User: The target is a two-component system response regulator from a Thermoplasmatota archaeon.
Target sequence: MKKIIAVDDELDLLFTIKKVIEYSNDDYKVTTIDSGKKLFQQLKKETPDLILLDIMMPVENGWEIHKKIKSTPEWSRIPIIFISSVVDDTSKRTAREMGDDYLEKPFTFDDLNTKIKNVLNKIK
Starting minibinder: SVFSRFARSSRLGRLAQMLISLFQAAPEDEDVDFSEELQEELEEVLKEMMELAKIPKGEISEEERREIFHKLVDKFFPLLERARRR

A model of the two together, with the target as the first chain:
Amino acid sequence: MKKIIAVDDELDLLFTIKKVIEYSNDDYKVTTIDSGKKLFQQLKKETPDLILLDIMMPVENGWEIHKKIKSTPEWSRIPIIFISSVVDDTSKRTAREMGDDYLEKPFTFDDLNTKIKNVLNKIK
Amino acid sequence: SVFSRFARSSRLGRLAQMLISLFQAAPEDEDVDFSEELQEELEEVLKEMMELAKIPKGEISEEERREIFHKLVDKFFPLLERARRR
Repeated sequence: MKKIIAVDDELDLLFTIKKVIEYSNDDYKVTTIDSGKKLFQQLKKETPDLILLDIMMPVENGWEIHKKIKSTPEWSRIPIIFISSVVDDTSKRTAREMGDDYLEKPFTFDDLNTKIKNVLNKIK
Repeated sequence: SVFSRFARSSRLGRLAQMLISLFQAAPEDEDVDFSEELQEELEEVLKEMMELAKIPKGEISEEERREIFHKLVDKFFPLLERARRR
């Protein structure tokens, strides 16, 4: 069982992502979270195998959340896939420099599953 | 396709595009053929999602819009599951 946290303030997207991932692979369990505060509360209880992290969030954006995760030793090894509606070369380069990946909205099921599988199978 | 024209500019339209991708990206390895009836059912659900996205903000609350969308998503996946079991 791989544990995935999906973080986004778009509740419709969160609901949809959970359905897509869990219907496509019985080995995946998705927990949906709609804020950085709730994410950090969850991380203190249990570490996931992967975080899907929306960049454009109110109060604390995904880059700020990512920085906090990577600066915290017990969480710094959790792989992160950023999710973005618009992707430019700077955002792609930033994700790669930090050793993580990204996925552009709208995305296909194949792209989502491939990104998740690739990240979870990497050895770092 | 006709689905891509419906998905062009709204947040719910973009979510429907993702679901369309699942429908259109039926695994090549499995040789899945959707029946005409199943395809029509899936298309109607996607059409309802697009019509929901077109309802002006003042005519329904965002909570109501979200609840209807979630029901449509819950209707969509059993249909997709039937196609994949073949």

Expert: All structures and binding outcomes here are predictions, with no experimental measurements behind them.

User: Following R11E and F77Q, how does the binder compare with the reference, meaning the best design so far?

Expert: It is predicted to bind worse. In the starting design, binder R11 forms a salt bridge with target E10, and binder F77 lies against target K19, V20 and Y23. The edits put like charges together and replace a hydrophobic ring with a polar amide. Either could be responsible, and the candidate cannot be placed reliably on the target.

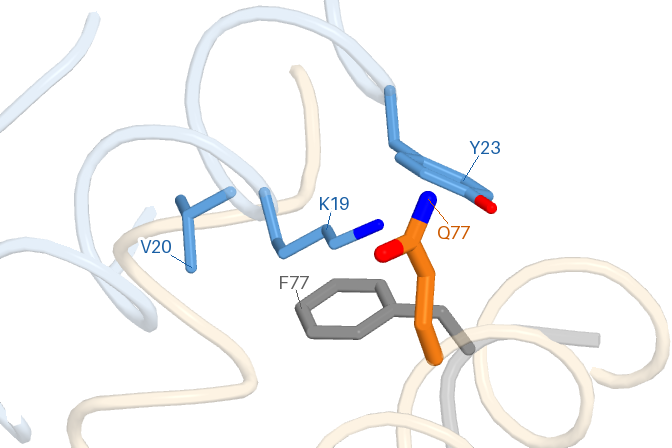
F77Q, overlaid on the earlier design's pose near target K19, V20 and Y23, with the old side chain gray, the new one orange and target residues blue. Dashes in these pictures mark polar contacts in a single prediction; the text counts only contacts that most of the models share.

User: If the binder carries L12K, does binding get stronger?

Expert: No, predicted binding stays about the same. L12, on the binder's second helix, rests against target D12, whereas lysine only grazes it. Binder R65 gains a salt bridge to that aspartate, perhaps offsetting the lost packing.

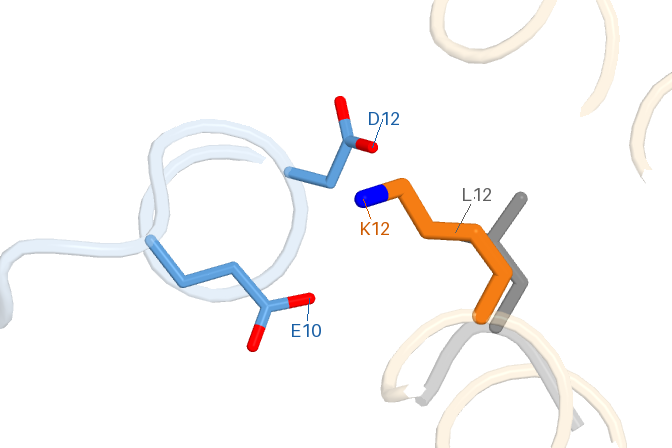
L12K beside target E10 and D12.

User: What is the expected outcome of L12A with F69L?

Expert: Binding is likely impaired. Binder L12 and F69 both touch target D12, and with both shortened, the model finds no dependable binding arrangement. Lost bulk at the interface or within the binder may be the cause, but neither edit can be singled out.

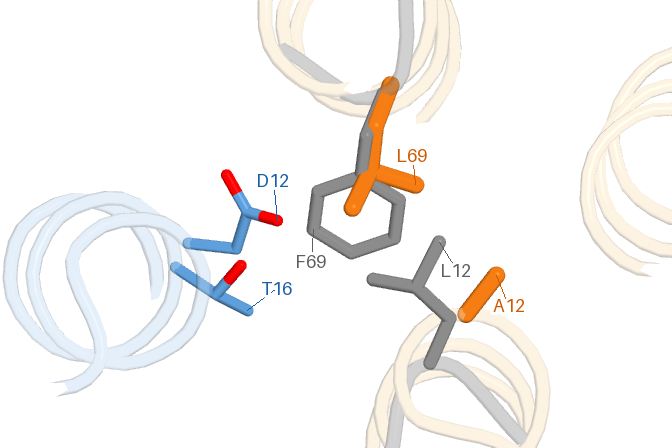
F69L and L12A near target D12 and T16.

User: How does a candidate with Q17T compare?

Expert: It is predicted to bind comparably. Neither glutamine nor threonine at this second-helix position keeps a consistent hold on the target, so the exchange seems to have little to disturb.

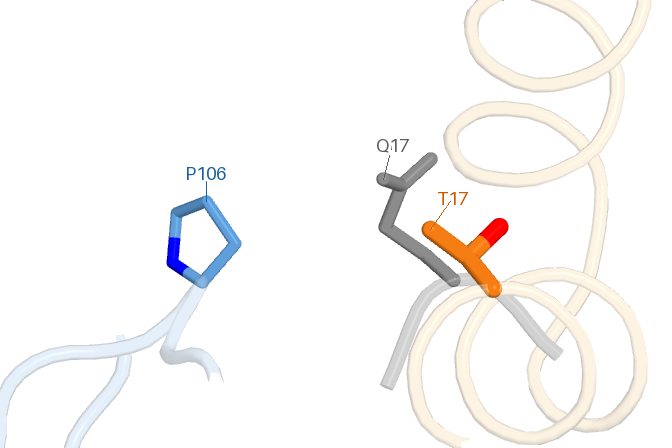
Q17T near target P106.

User: Would L12Y strengthen binding?

Expert: Yes, it is predicted to, and this candidate becomes the reference. The contacts do not explain the gain: tyrosine only brushes target D12, which leucine rests against, and binder R11 loses its packing with target E10.

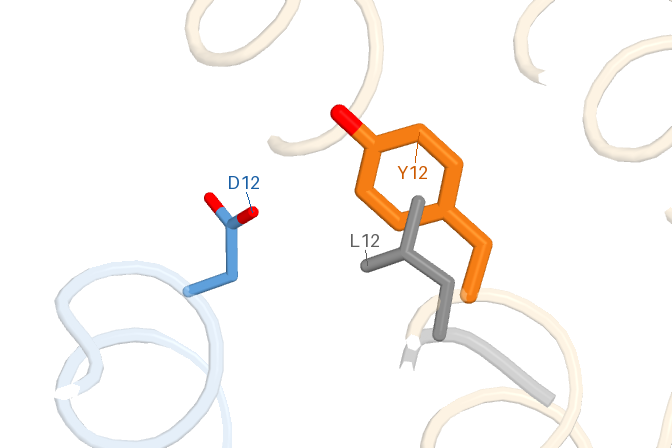
L12Y beside target D12.

User: What should I expect from Q17Y?

Expert: Binding is likely improved, so the edit joins L12Y in the reference. Binder Q17 only skims target P106 in the previous reference, while tyrosine settles against F107 and T108 in the same target loop. A broad ring plausibly covers surface that glutamine and threonine leave open. Binder M18 also gains contact with target I17.

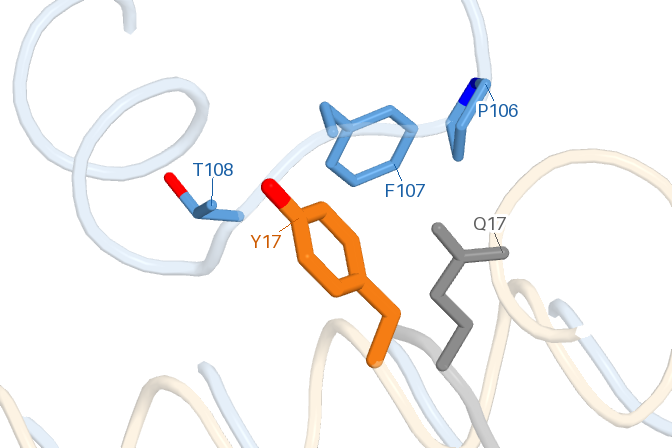
Q17Y with target P106, F107 and T108.

User: After V73Y, how does the binder compare?

Expert: It is predicted to bind far worse. V73, on the binder's fourth helix, sits against target F15, and the tyrosine candidate has no trustworthy bound structure. A space that suits valine may be too tight for an aromatic ring.

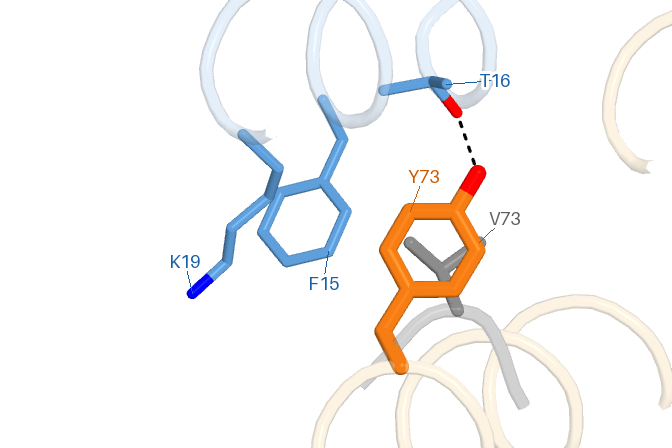
V73Y near target F15, T16 and K19.

User: Does binding get stronger with R14H?

Expert: No, it stays about level in the predictions. Binder R14 touches target P106 and forms a salt bridge with target E10, but also lies near the positive target K105. Histidine keeps only the proline contact, so losing an attraction and a repulsion together may roughly cancel out.

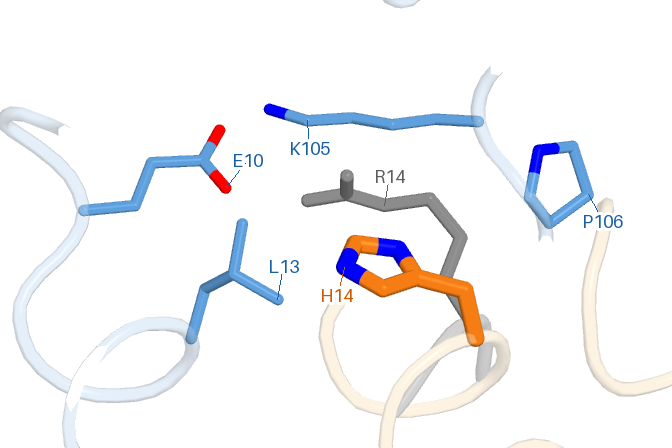
R14H among target E10, L13, K105 and P106.

User: What is the expected result of R84K?

Expert: It is likely comparable to the reference. At this position near the end of the binder's fourth helix, both positive side chains make only glancing contact with target Y23. Binder R14 also loses its salt bridge to target E10 and its closeness to target K105, with no evident net effect.

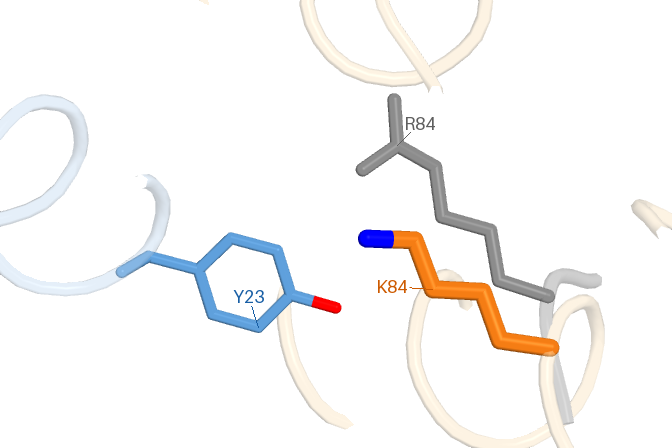
R84K near target Y23.

User: How does the binder fare following H70E?

Expert: It is predicted to bind comparably. Binder H70 hydrogen-bonds to target D12 and leans on target F15. Glutamate keeps the F15 contact but loses the bond, suggesting that the bond is dispensable. Binder R14 also ends up clear of target K105.

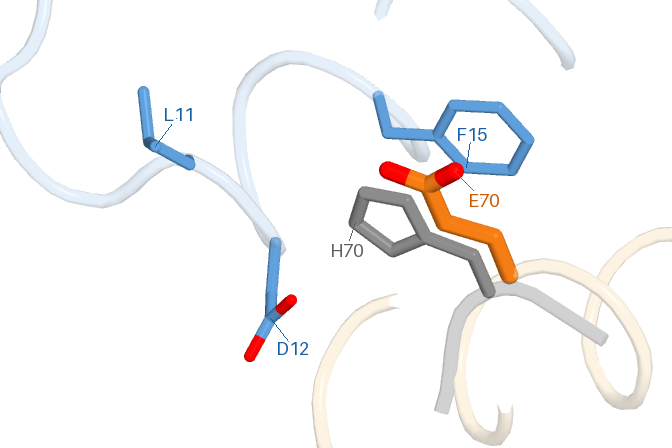
H70E with target L11, D12 and F15.

User: If the binder carries V73L, does it bind more strongly?

Expert: No, predicted binding weakens sharply. Leucine is hydrophobic like the valine that meets target F15, yet this candidate's placement is uncertain too. Together with V73Y, this suggests that the position needs valine's compact shape.

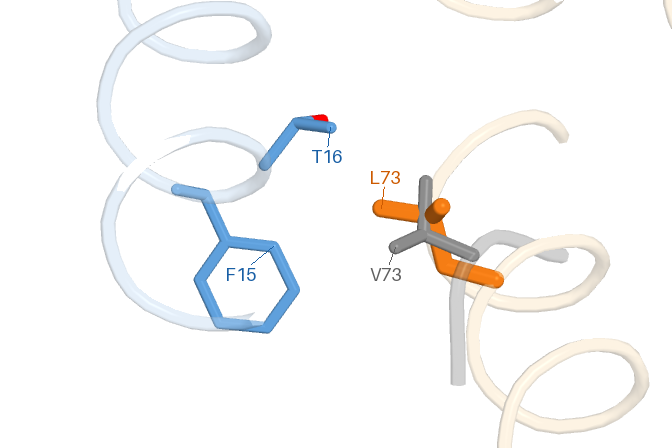
V73L near target F15 and T16.

User: What outcome is expected for Y17F?

Expert: Binding is likely comparable, and the reference keeps tyrosine. Phenylalanine lies against target F107 and T108 just as tyrosine does, which points to the ring, rather than the hydroxyl, as the useful feature.

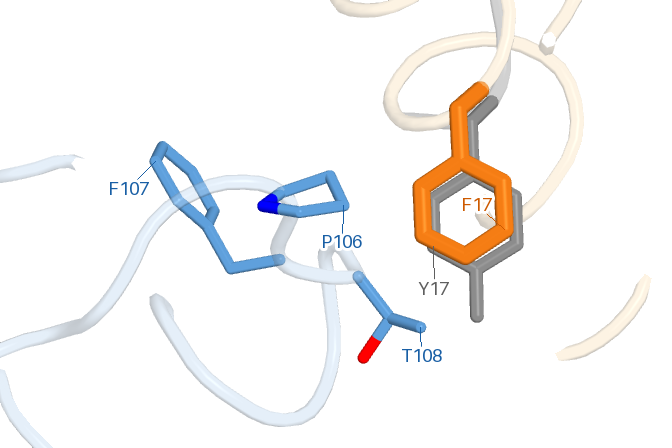
Y17F with target P106, F107 and T108.

User: Where does M18W leave the binder relative to the reference?

Expert: It is predicted to bind much worse. M18, on the binder's second helix, nestles among target T16, I17 and F107. With tryptophan, no convincing complex emerges, probably because its rigid double ring cannot fit where a flexible methionine does.

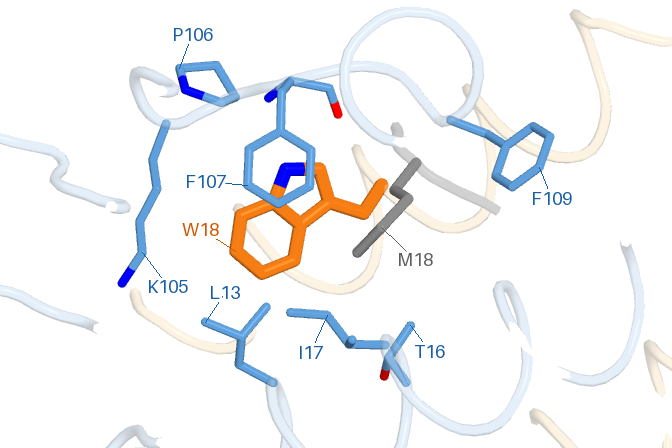
M18W, overlaid on the earlier design's pose, with nearby target residues including T16, I17 and F107.

User: Would M18L and S21T together strengthen binding?

Expert: Yes, the predictions say so, and both enter the reference. Binder L18 keeps methionine's contact with target F107 but trades target T16 and I17 for V20 and F109, a hydrophobic patch that suits leucine. Binder T21, like serine, touches target T108 and hydrogen-bonds to the backbone of target F109. The contacts change more at position 18, but neither edit appears alone, so the credit belongs to the pair.

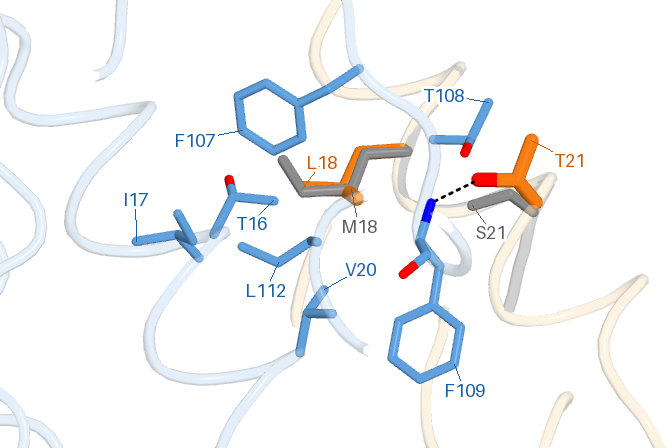
M18L and S21T, with surrounding target residues including V20, F107, T108 and F109.

User: What is the expected effect of L80M?

Expert: Binding is likely improved, and the edit is carried forward. Both residues, on the binder's fourth helix, lie against target Y23, but M80 adds a hydrogen bond to it through the binder's backbone. Methionine's flexibility may allow a closer fit.

Other contacts shift too, and may contribute. Binder R8 reaches target P106, binder V73 reaches target K19, and binder R66 moves from target L11 to D12, which binder F69 no longer touches.

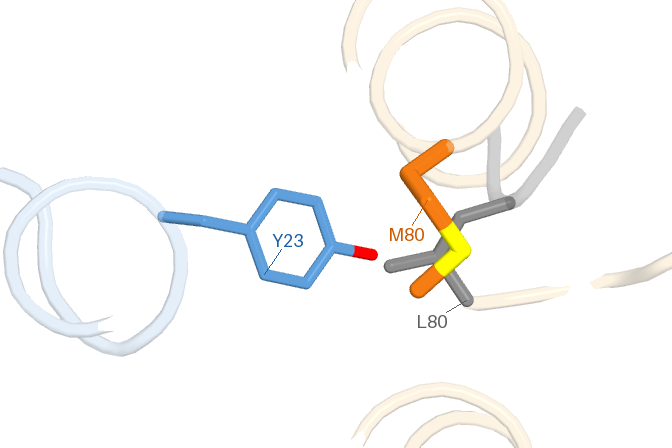
L80M beside target Y23.

User: Following L15T and V32I, how does the binder compare?

Expert: It is predicted to bind worse. L15, on the binder's second helix, covers target D12 and L13, while the smaller, more polar threonine meets L13 and T16. Binder position 32, in a loop, only skims target Y23 with either side chain. Binder V73 loses contact with target K19, and binder R84 loses a salt bridge with target D26. The pair alone cannot show which edit is responsible.

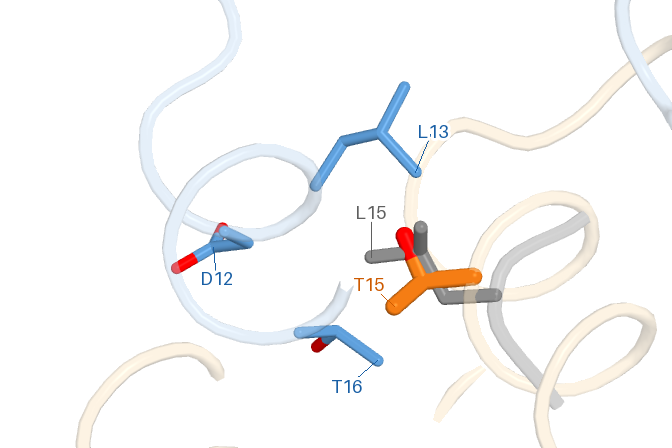
L15T, from the candidate also carrying V32I, near target D12, L13 and T16.

User: Does L15T by itself make binding stronger?

Expert: No, predicted binding falls steeply. Threonine touches target D12 and L13, as leucine does, and adds T16, while binder L18 and R66 also pick up contacts. However, binder Y12 loses the hydrogen bond to target D12 that it makes in the current reference, binder R8 leaves target P106, and binder A25 leaves target F109.

Leucine's hydrophobic bulk may help seat the whole helix. L15T is enough to cause a predicted loss, though the contacts do not explain why the loss is milder alongside V32I.

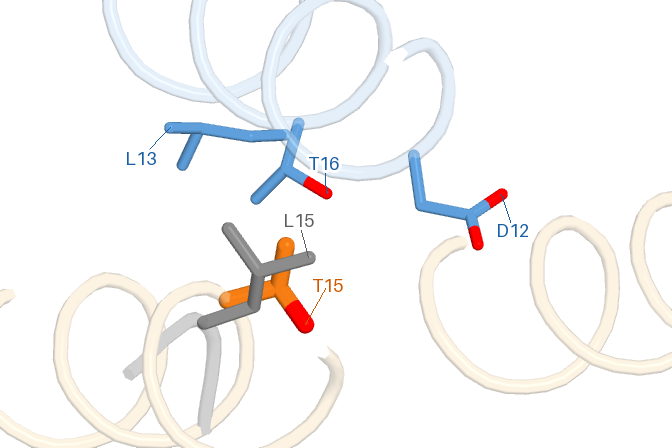
L15T alone near target D12, L13 and T16.

User: Which design is best overall?

Expert: It is the one carrying L12Y, Q17Y, M18L, S21T and L80M. It is predicted to bind far better than the starting design, and its interface is modelled with confidence.
Final sequence: SVFSRFARSSRYGRLAYLLITLFQAAPEDEDVDFSEELQEELEEVLKEMMELAKIPKGEISEEERREIFHKLVDKFFPLMERARRR

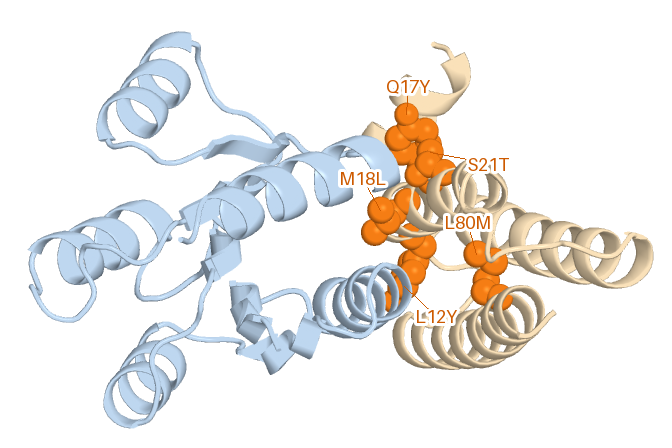
The final complex, with the target pale blue, the binder pale orange and side chains that differ from the start as orange spheres.

User: What does this target want from a binder?

Expert: The predictions favor two helices with closely fitted, mostly hydrophobic side chains. On the binder's second helix, they favor leucine at 15 against target D12 and L13, and an aromatic ring at 17 along target P106 to T108. Leucine at 18, against target V20, F107 and F109, is favored in combination with threonine at 21, which hydrogen-bonds to the target's backbone. Tyrosine is the preferred residue tried at 12, and bonds to target D12 in the final model.

On the binder's fourth helix, they favor compact valine at 73 against target F15 and K19, and methionine at 80 against target Y23. Binder F77 spans target K19, V20 and Y23, though its individual importance is unresolved. Polar positions appear more forgiving, since R14H, H70E and R84K each leave predicted binding about level.

The predictions argue against larger residues at binder position 73, tryptophan at 18 and threonine at 15, as well as the pairs R11E with F77Q and L12A with F69L.